The target is an ACB domain-containing protein from a viral metagenome.

Target sequence: MELNLEQQFQDYVALIKTKDPLPSDSDLLILYGLYKQSTQGDCNTPQPWSIQLAARARWDAWYKNYGMDRNVAMEKYIEKVNELMDEQNGGQ

Starting nanobody, numbered sequentially along the chain: QVQLQESGGGLVQAGGSLRLSCAASGNPLSDYLVGWYRQAPGKEREFVAAIYSDGRIVYADSVKGRFTISRDNAKNTVYLQMNSLKPEDTAVYYCASVLYGYWGQGTQVTVSS

Predicted starting complex, target first:
């Protein structure tokens, strides 16, 4: 049985929430940017002020993926989650 | 989960100094964007200062030149050095893991004139 990419993507969104310890902010922002590109496409909002820390960091992460095809963003998201879960599990 | 504990608050006269600490258990604070916020009675919580995992620092205009944020990775602690304190700095000060939305319980700073 071959699942569509969107279904696999959503399964991995759920999977990363189980990671312990939590991802670093760098990895969290990579995942966030790919998630936004996957679900909403190119960044289409104004950049927040620098003192709006969380909003600014998340926006910058989303903007980094500007122009990336949505399916490519989903594939990269899945790959990143696999990488993080493998590092956490220590290769079992 | 990141658990944050602020300390170092107290009563100080205007012009004085205090150093606040934000200590974490478990995860290293050096992996996270750590911010200090404050809330005075009847006012909204406002941003004070932050330090990014890569060491970049941001200050609110109202505290620039008077407050200094720093991090000691060996102690897993972020500090807020507050100099030249004014009565308008009176507030409960909170540290936060900003992107994850985890907050400490706060430490009271009271600046008397």
């Amino acid at each position: 049985m071959e699942l569509n990419l969107e279904q696999q993507f959503q399964d991995y969104v759920a999977l990363i929430k189980t990671k312990d310890p939590l991802p670093s902010d760098s990895d969290l922002l990579i995942l966030y940017g790919l998630y936004k590109q996957s679900t909403q496409g190119d960044c289409n909002t104004p950049q927040p002020w620098s003192i709006q820390l969380a909003a600014r960091a998340r926006w910058d992460a989303w903007y980094k993926n500007y122009g990336m095809d949505r399916n490519v963003a989903m594939e990269k998201y899945i790959e990143k989650v696999n990488e993080l879960m493998d590092e956490q599990n220590g290769g079992q | 989960q990141v658990q944050l504990q602020e300390s170092g608050g107290g009563l100080v006269q205007a012009g004085g100094s205090l150093r606040l600490s934000c200590a974490a258990s478990g995860n290293p604070l050096s992996d996270y964007l750590v911010g200090w916020y404050r809330q005075a009675p009847g006012k909204e919580r406002e941003f004070v200062a932050a330090i990014y995992s890569d060491g970049r620092i941001v200050y609110a205009d109202s505290v620039k030149g008077r407050f200094t944020i720093s991090r000691d990775n060996a102690k897993n602690t972020v500090y807020l050095q507050m100099n030249s304190l004014k009565p308008e700095d009176t507030a409960v000060y909170y540290c936060a893991s900003v992107l994850y939305g985890y907050w400490g319980q706060g430490t009271q700073v009271t600046v008397s004139s």

All structures here are computed, and so is every verdict on whether a mutation strengthens, weakens or maintains binding; nothing is measured.

What does S53F do in the binder's CDR2?

Prediction: Affinity rises. Ser53 has no steady contact, whereas Phe53 packs against the target's Asp25, Ser26 and Leu29, probably covering surface that serine cannot reach. Elsewhere, the binder's Arg56 gains a salt bridge to target Asp60, its Val58 meets target Ser50 and Ile51, and its Tyr102 leaves target Leu22. This mutant becomes the working design.

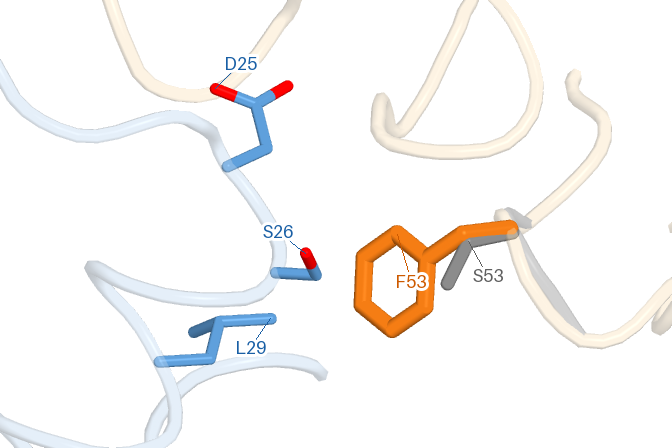
S53F by target Asp25, Ser26 and Leu29, with the old binder laid onto the new pose (old side chain gray, new orange, target blue). Here and below, any dashes link polar atoms that lie close in one sampled model; the text goes by what most predictions agree on, which may be fewer bonds.

How does V98M+Y100H, in CDR3, compare?

Prediction: The mutant is expected to be a much weaker binder and is set aside. In the working design, Val98 touches target Leu53, while Tyr100 lies against target Leu22, Pro23 and Leu28 and hydrogen-bonds to the Pro23 backbone. The mutant cannot be placed reliably, and this pair does not reveal each mutation's share.

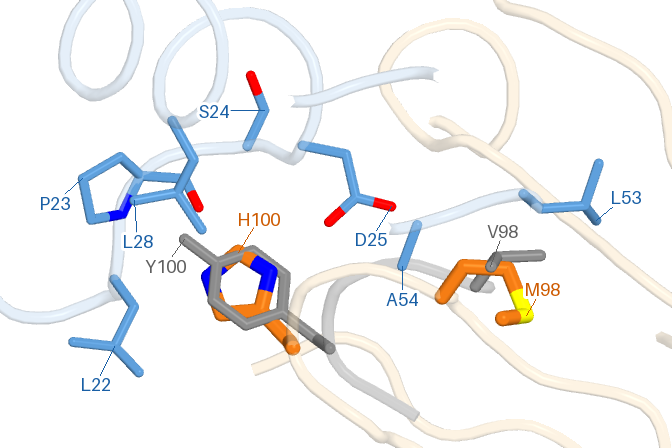
V98M+Y100H with target Leu22, Pro23, Asp25, Leu28, Leu53 and Ala54.

What happens with Y32E in CDR1?

Prediction: Affinity holds about steady. Tyr32 rests on the target's Ser24 and Asp25; glutamate keeps only the Asp25 contact and brings like charges together. The Arg56 residues of binder and target also draw close. The contacts do not explain why this costs so little. Tyr32 stays.

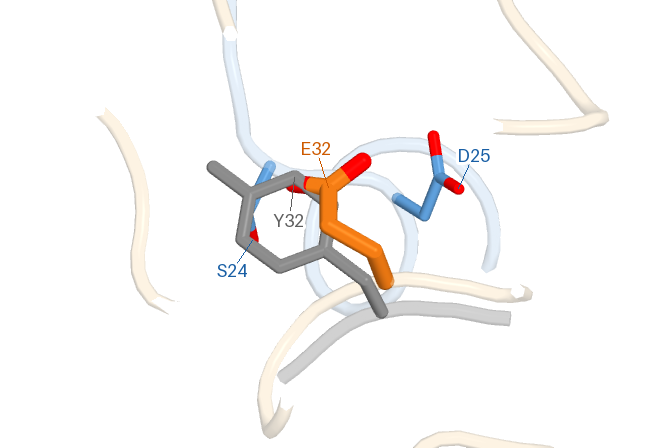
Y32E beside target Ser24 and Asp25.

What about A50L+F53H, both in CDR2?

Prediction: The effect is strongly negative. The binder's Ala50 sits against target Leu53, and its Phe53 covers target Asp25, Ser26 and Leu29. No dependable binding arrangement emerges for the mutant. Leucine may crowd the first site, or the more polar histidine may suit the second poorly. Neither is kept.

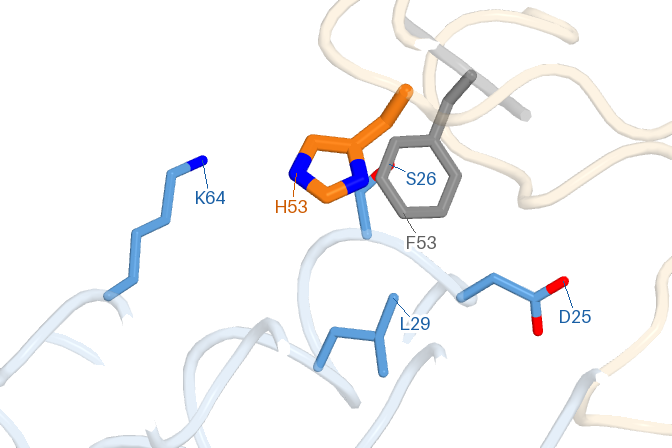
F53H with target Asp25, Ser26, Leu29 and Lys64.

Does R56K, in CDR2, change anything?

Prediction: Binding is essentially unchanged. The binder's Arg56 forms a salt bridge with target Asp60, while lysine, though also positive, finds no lasting partner. The bridge therefore seems to contribute little. The working design keeps arginine.

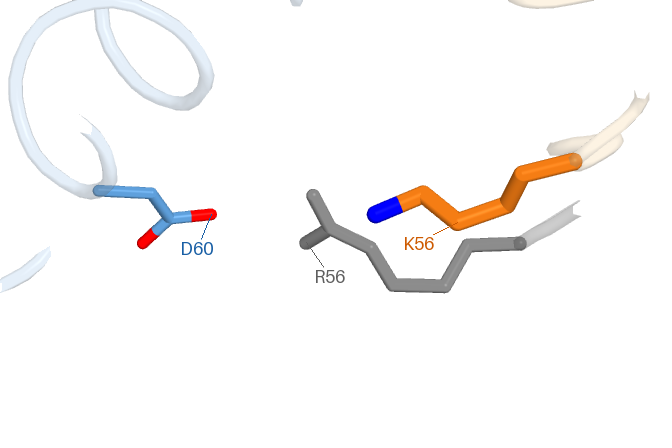
R56K near target Asp60.

What is the effect of L99R in CDR3?

Prediction: Affinity falls sharply, and the mutation is rejected. Leu99 nestles among the target's Asp25, Leu28, Leu29 and Ala54. With arginine, the model cannot settle on a complex. A long, charged side chain probably fits badly in this largely nonpolar site, even with an aspartate nearby.

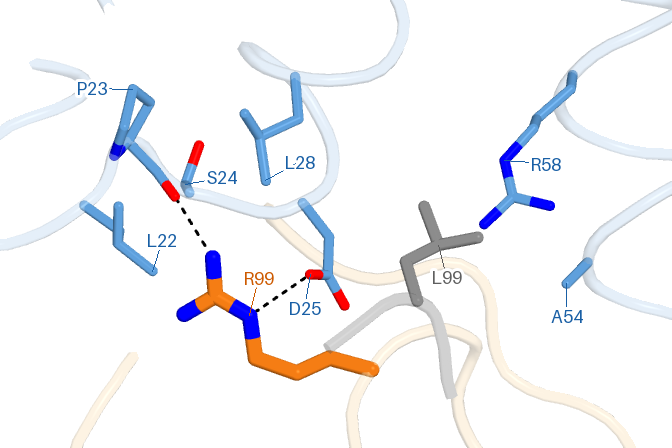
L99R with target Leu22, Asp25, Leu28, Ala54 and Arg58.

How does A50W fare in CDR2?

Prediction: It greatly diminishes binding. Ala50 contacts target Leu53 with just a methyl group, and tryptophan leaves the binder without a credible position. There is probably no room for so large a ring, which would also fit the result for A50L+F53H. Alanine stays.

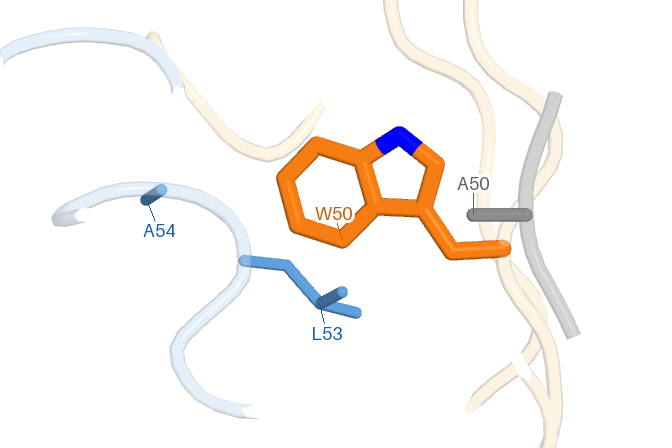
A50W next to target Leu53 and Ala54.

And L99H in CDR3?

Prediction: This mutant is expected to bind far more weakly and is discarded. Leucine's contacts with target Asp25, Leu28, Leu29 and Ala54 give way to an uncertain complex. Histidine is closer to leucine in size than arginine is, so shape and nonpolar character likely matter too.

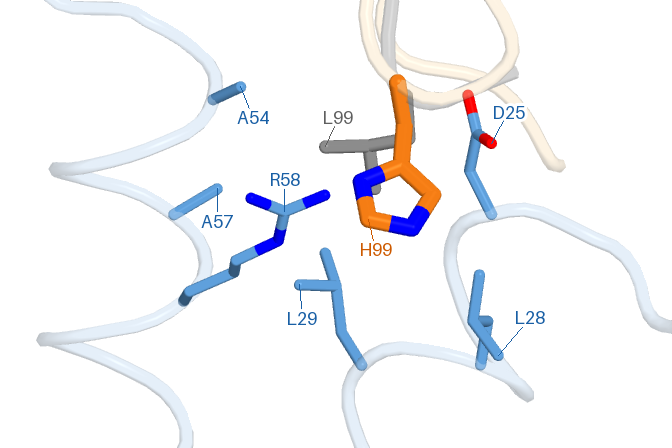
L99H among target Asp25, Leu28, Leu29, Ala54, Ala57 and Arg58.

What does Y32R do in CDR1?

Prediction: It boosts binding. Where tyrosine simply leans on target Ser24 and Asp25, arginine packs against Asp25, forms a salt bridge with it and hydrogen-bonds to the target's Pro23 backbone. These polar links plausibly explain the gain, although glutamate's neutral result shows that charge alone is an incomplete guide. The binder's Arg56 loses its bridge to target Asp60. This mutant is the new working design.

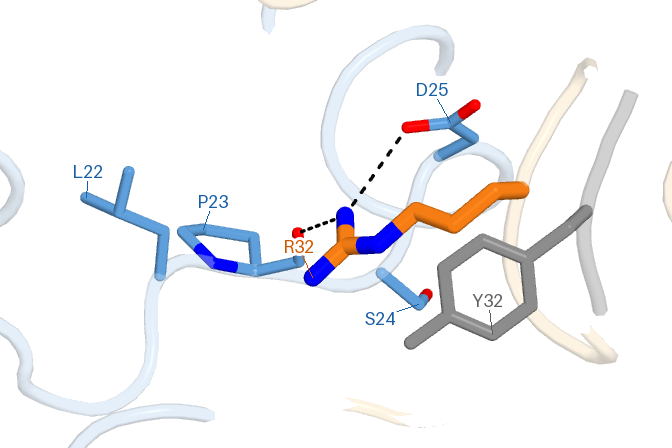
Y32R with target Leu22, Pro23, Ser24 and Asp25.

What comes of L99A in CDR3?

Prediction: Affinity falls steeply, so leucine remains. In the working design, Leu99 touches target Asp25, Leu29 and Ala54 and makes a backbone hydrogen bond to target Arg58. The alanine mutant has no trustworthy placement. Being nonpolar is apparently not enough; the side chain must also fill the space.

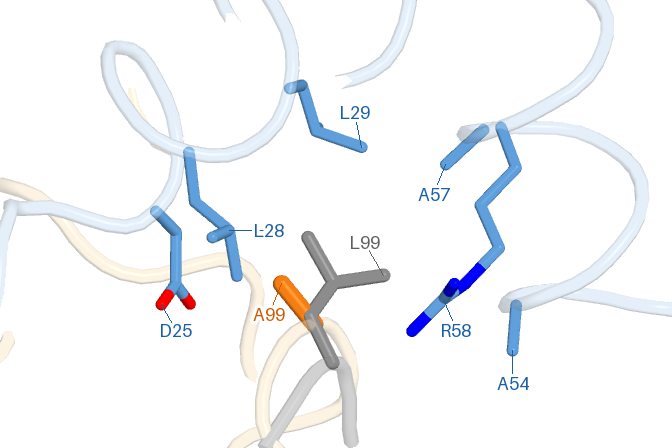
L99A among target Asp25, Leu28, Leu29, Ala54, Ala57 and Arg58.

How does L33A+Y100F, spanning CDR1 and CDR3, turn out?

Prediction: The effect is heavily negative, and both mutations are dropped. The binder's Leu33 touches target Leu53 and bonds through its backbone to target Asp25. Its Tyr100 packs against target Leu22 and Leu28 and hydrogen-bonds to the Pro23 backbone. The mutant's binding mode is unresolved. Alanine removes bulk and phenylalanine removes a hydroxyl; either loss could be responsible.

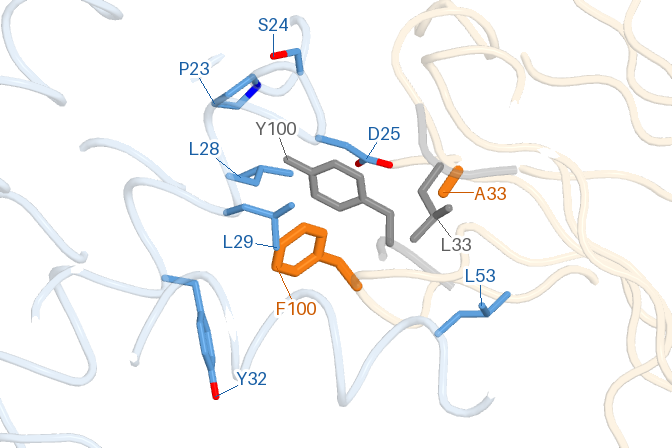
L33A+Y100F with target Pro23, Asp25, Leu28, Leu29 and Leu53.

What about Y59T in CDR2?

Prediction: Affinity stays much the same. Tyr59 only grazes target Ile51, and threonine makes no persistent contact, though the binder's neighboring Val58 picks up target Leu53. Position 59 appears peripheral, and the working design is unchanged.

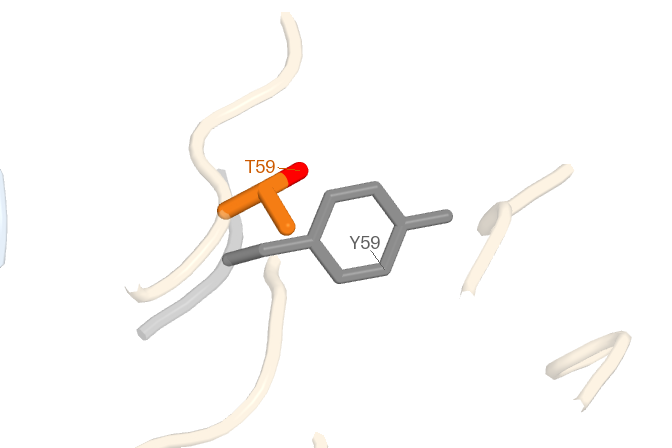
Y59T, with no target residue near enough to draw.

What does V98M do alone in CDR3?

Prediction: Affinity falls, and valine is retained. Val98 contacts target Leu53 and Ala54, whereas methionine keeps only Leu53. The binder's Ala50, Phe53 and Val58 lose contacts with target Leu53, Ser26 and Ile51, respectively. Its Asn27 and Tyr102 gain contacts with target Leu22, and its Tyr52 with target Leu53. The longer side chain seems to nudge the binder into a poorer fit. The loss is milder than with V98M+Y100H, hinting that histidine added harm, though the working design has since changed.

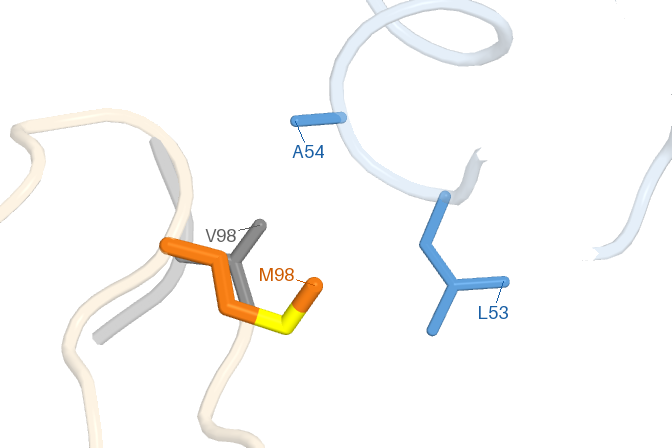
V98M beside target Leu53 and Ala54.

How does F53D+Y59R, in CDR2, compare?

Prediction: A far weaker binder is expected, and the pair is not adopted. The binder's Phe53 covers target Asp25, Ser26 and Leu29, while its Tyr59 merely brushes target Ile51. No convincing complex forms with the mutant. Aspartate is the likelier cause, since it removes the ring and puts negative charge near Asp25, but neither mutation is tested alone.

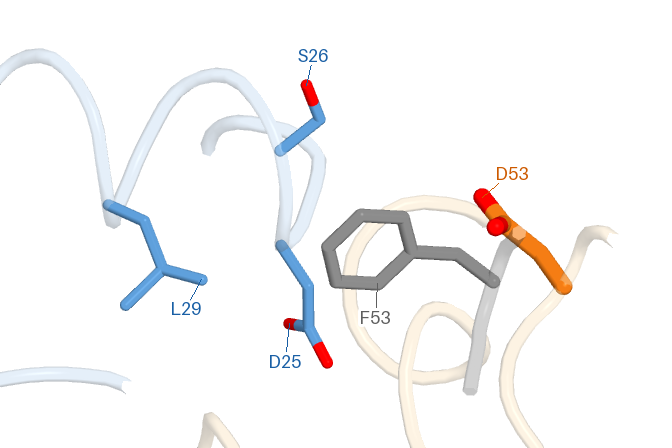
F53D by target Asp25, Ser26 and Leu29, with the mutant laid onto the earlier design's pose.

What happens with L33I+A50G, in CDR1 and CDR2?

Prediction: The effect is positive. Ile33 preserves leucine's backbone hydrogen bond to target Asp25 and its contact with target Leu53, which Gly50 touches only faintly compared with alanine. The binder's Val58 now reaches target Leu53, and its Leu99 reaches target Leu28. The extra room may let the surfaces settle closer, but neither mutation can be credited separately. Both enter the working design.

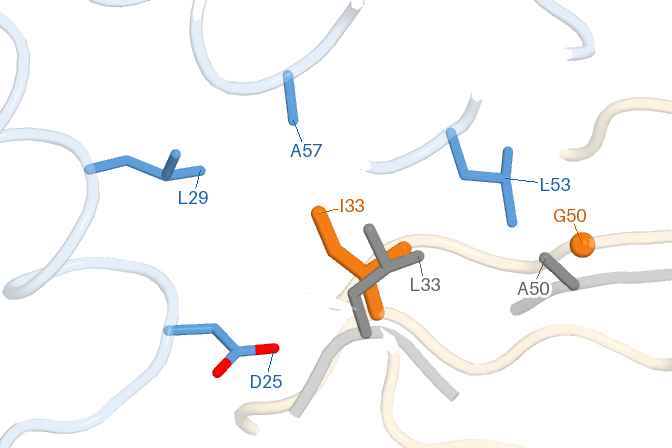
L33I+A50G with target Asp25, Leu29, Leu53 and Ala57.

What is the effect of L99W+Y100K in CDR3?

Prediction: The pair severely diminishes binding and is rejected. Trp99 keeps leucine's packing against target Asp25, Leu28, Leu29 and Arg58 and adds the target's Tyr32, but loses Ala54 and the backbone hydrogen bond to Arg58. Lys100 retains only target Leu22, giving up tyrosine's contact with Leu28 and its bond to the Pro23 backbone. Both changes plausibly hurt: touching a new residue need not mean fitting better.

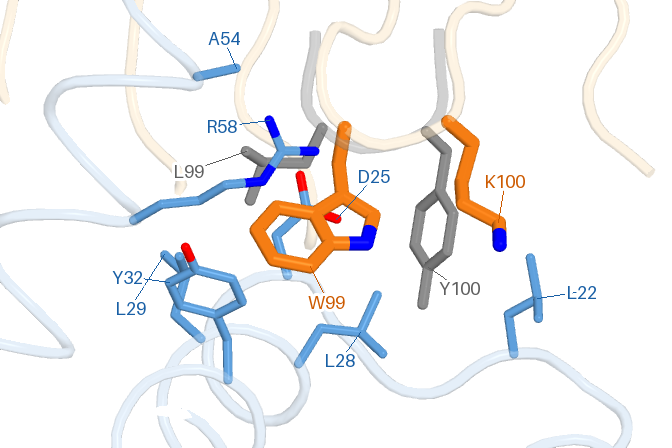
L99W+Y100K with target Leu22, Asp25, Leu28, Leu29, Tyr32, Ala54 and Arg58.

Does Y102H, in CDR3, make a difference?

Prediction: The effect is about neutral. Tyr102 scarcely meets target Leu22, and histidine has no stable contact, so there seems little to lose. Tyrosine stays.

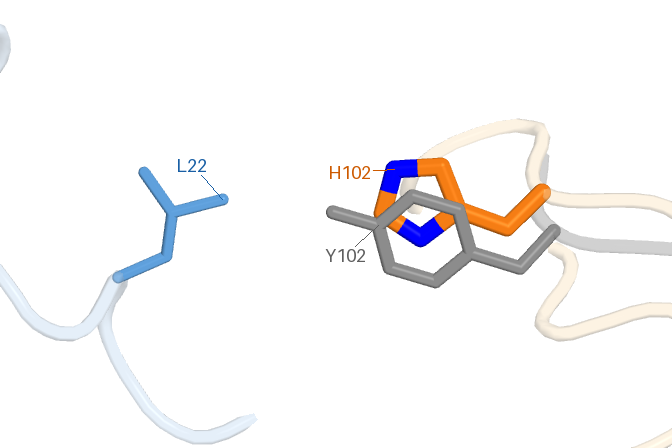
Y102H near target Leu22.

The best design overall carries Y32R+L33I+A50G+S53F. It is predicted to bind far more strongly than the starting nanobody, with a confidently modelled interface.

Final sequence: QVQLQESGGGLVQAGGSLRLSCAASGNPLSDRIVGWYRQAPGKEREFVAGIYFDGRIVYADSVKGRFTISRDNAKNTVYLQMNSLKPEDTAVYYCASVLYGYWGQGTQVTVSS

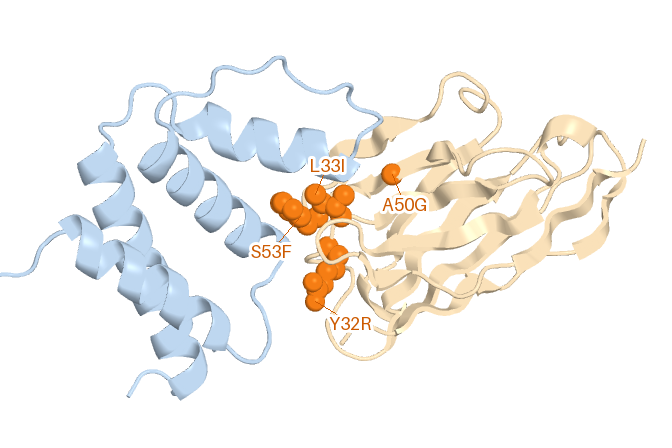
The final complex, with the target pale blue, the binder pale orange and side chains that differ from the start as orange spheres.

What does this target want from a binder?

The predictions favor a snug nonpolar fit with a few well-placed polar links. Around target Asp25, they favor binder Arg32 for a salt bridge, Phe53 for aromatic packing, and backbone hydrogen bonds from Asp31 and Ile33. Around target Leu53, they favor packing by binder Ile33, Phe47, Val58 and a compact Val98, with a very small residue at position 50. In CDR3, they favor the medium-sized, aliphatic Leu99 against target Leu28, Leu29 and Ala54, and Tyr100 for its ring and its bond to the target's Pro23 backbone.

They argue against bulk at binder position 50, methionine at 98, and charged, polar or undersized residues at 99. Replacing Phe53 or Tyr100 also looks risky, though the evidence comes only from paired mutations. Binder positions 56, 59 and 102 tolerate the single changes tried, with no predicted gain.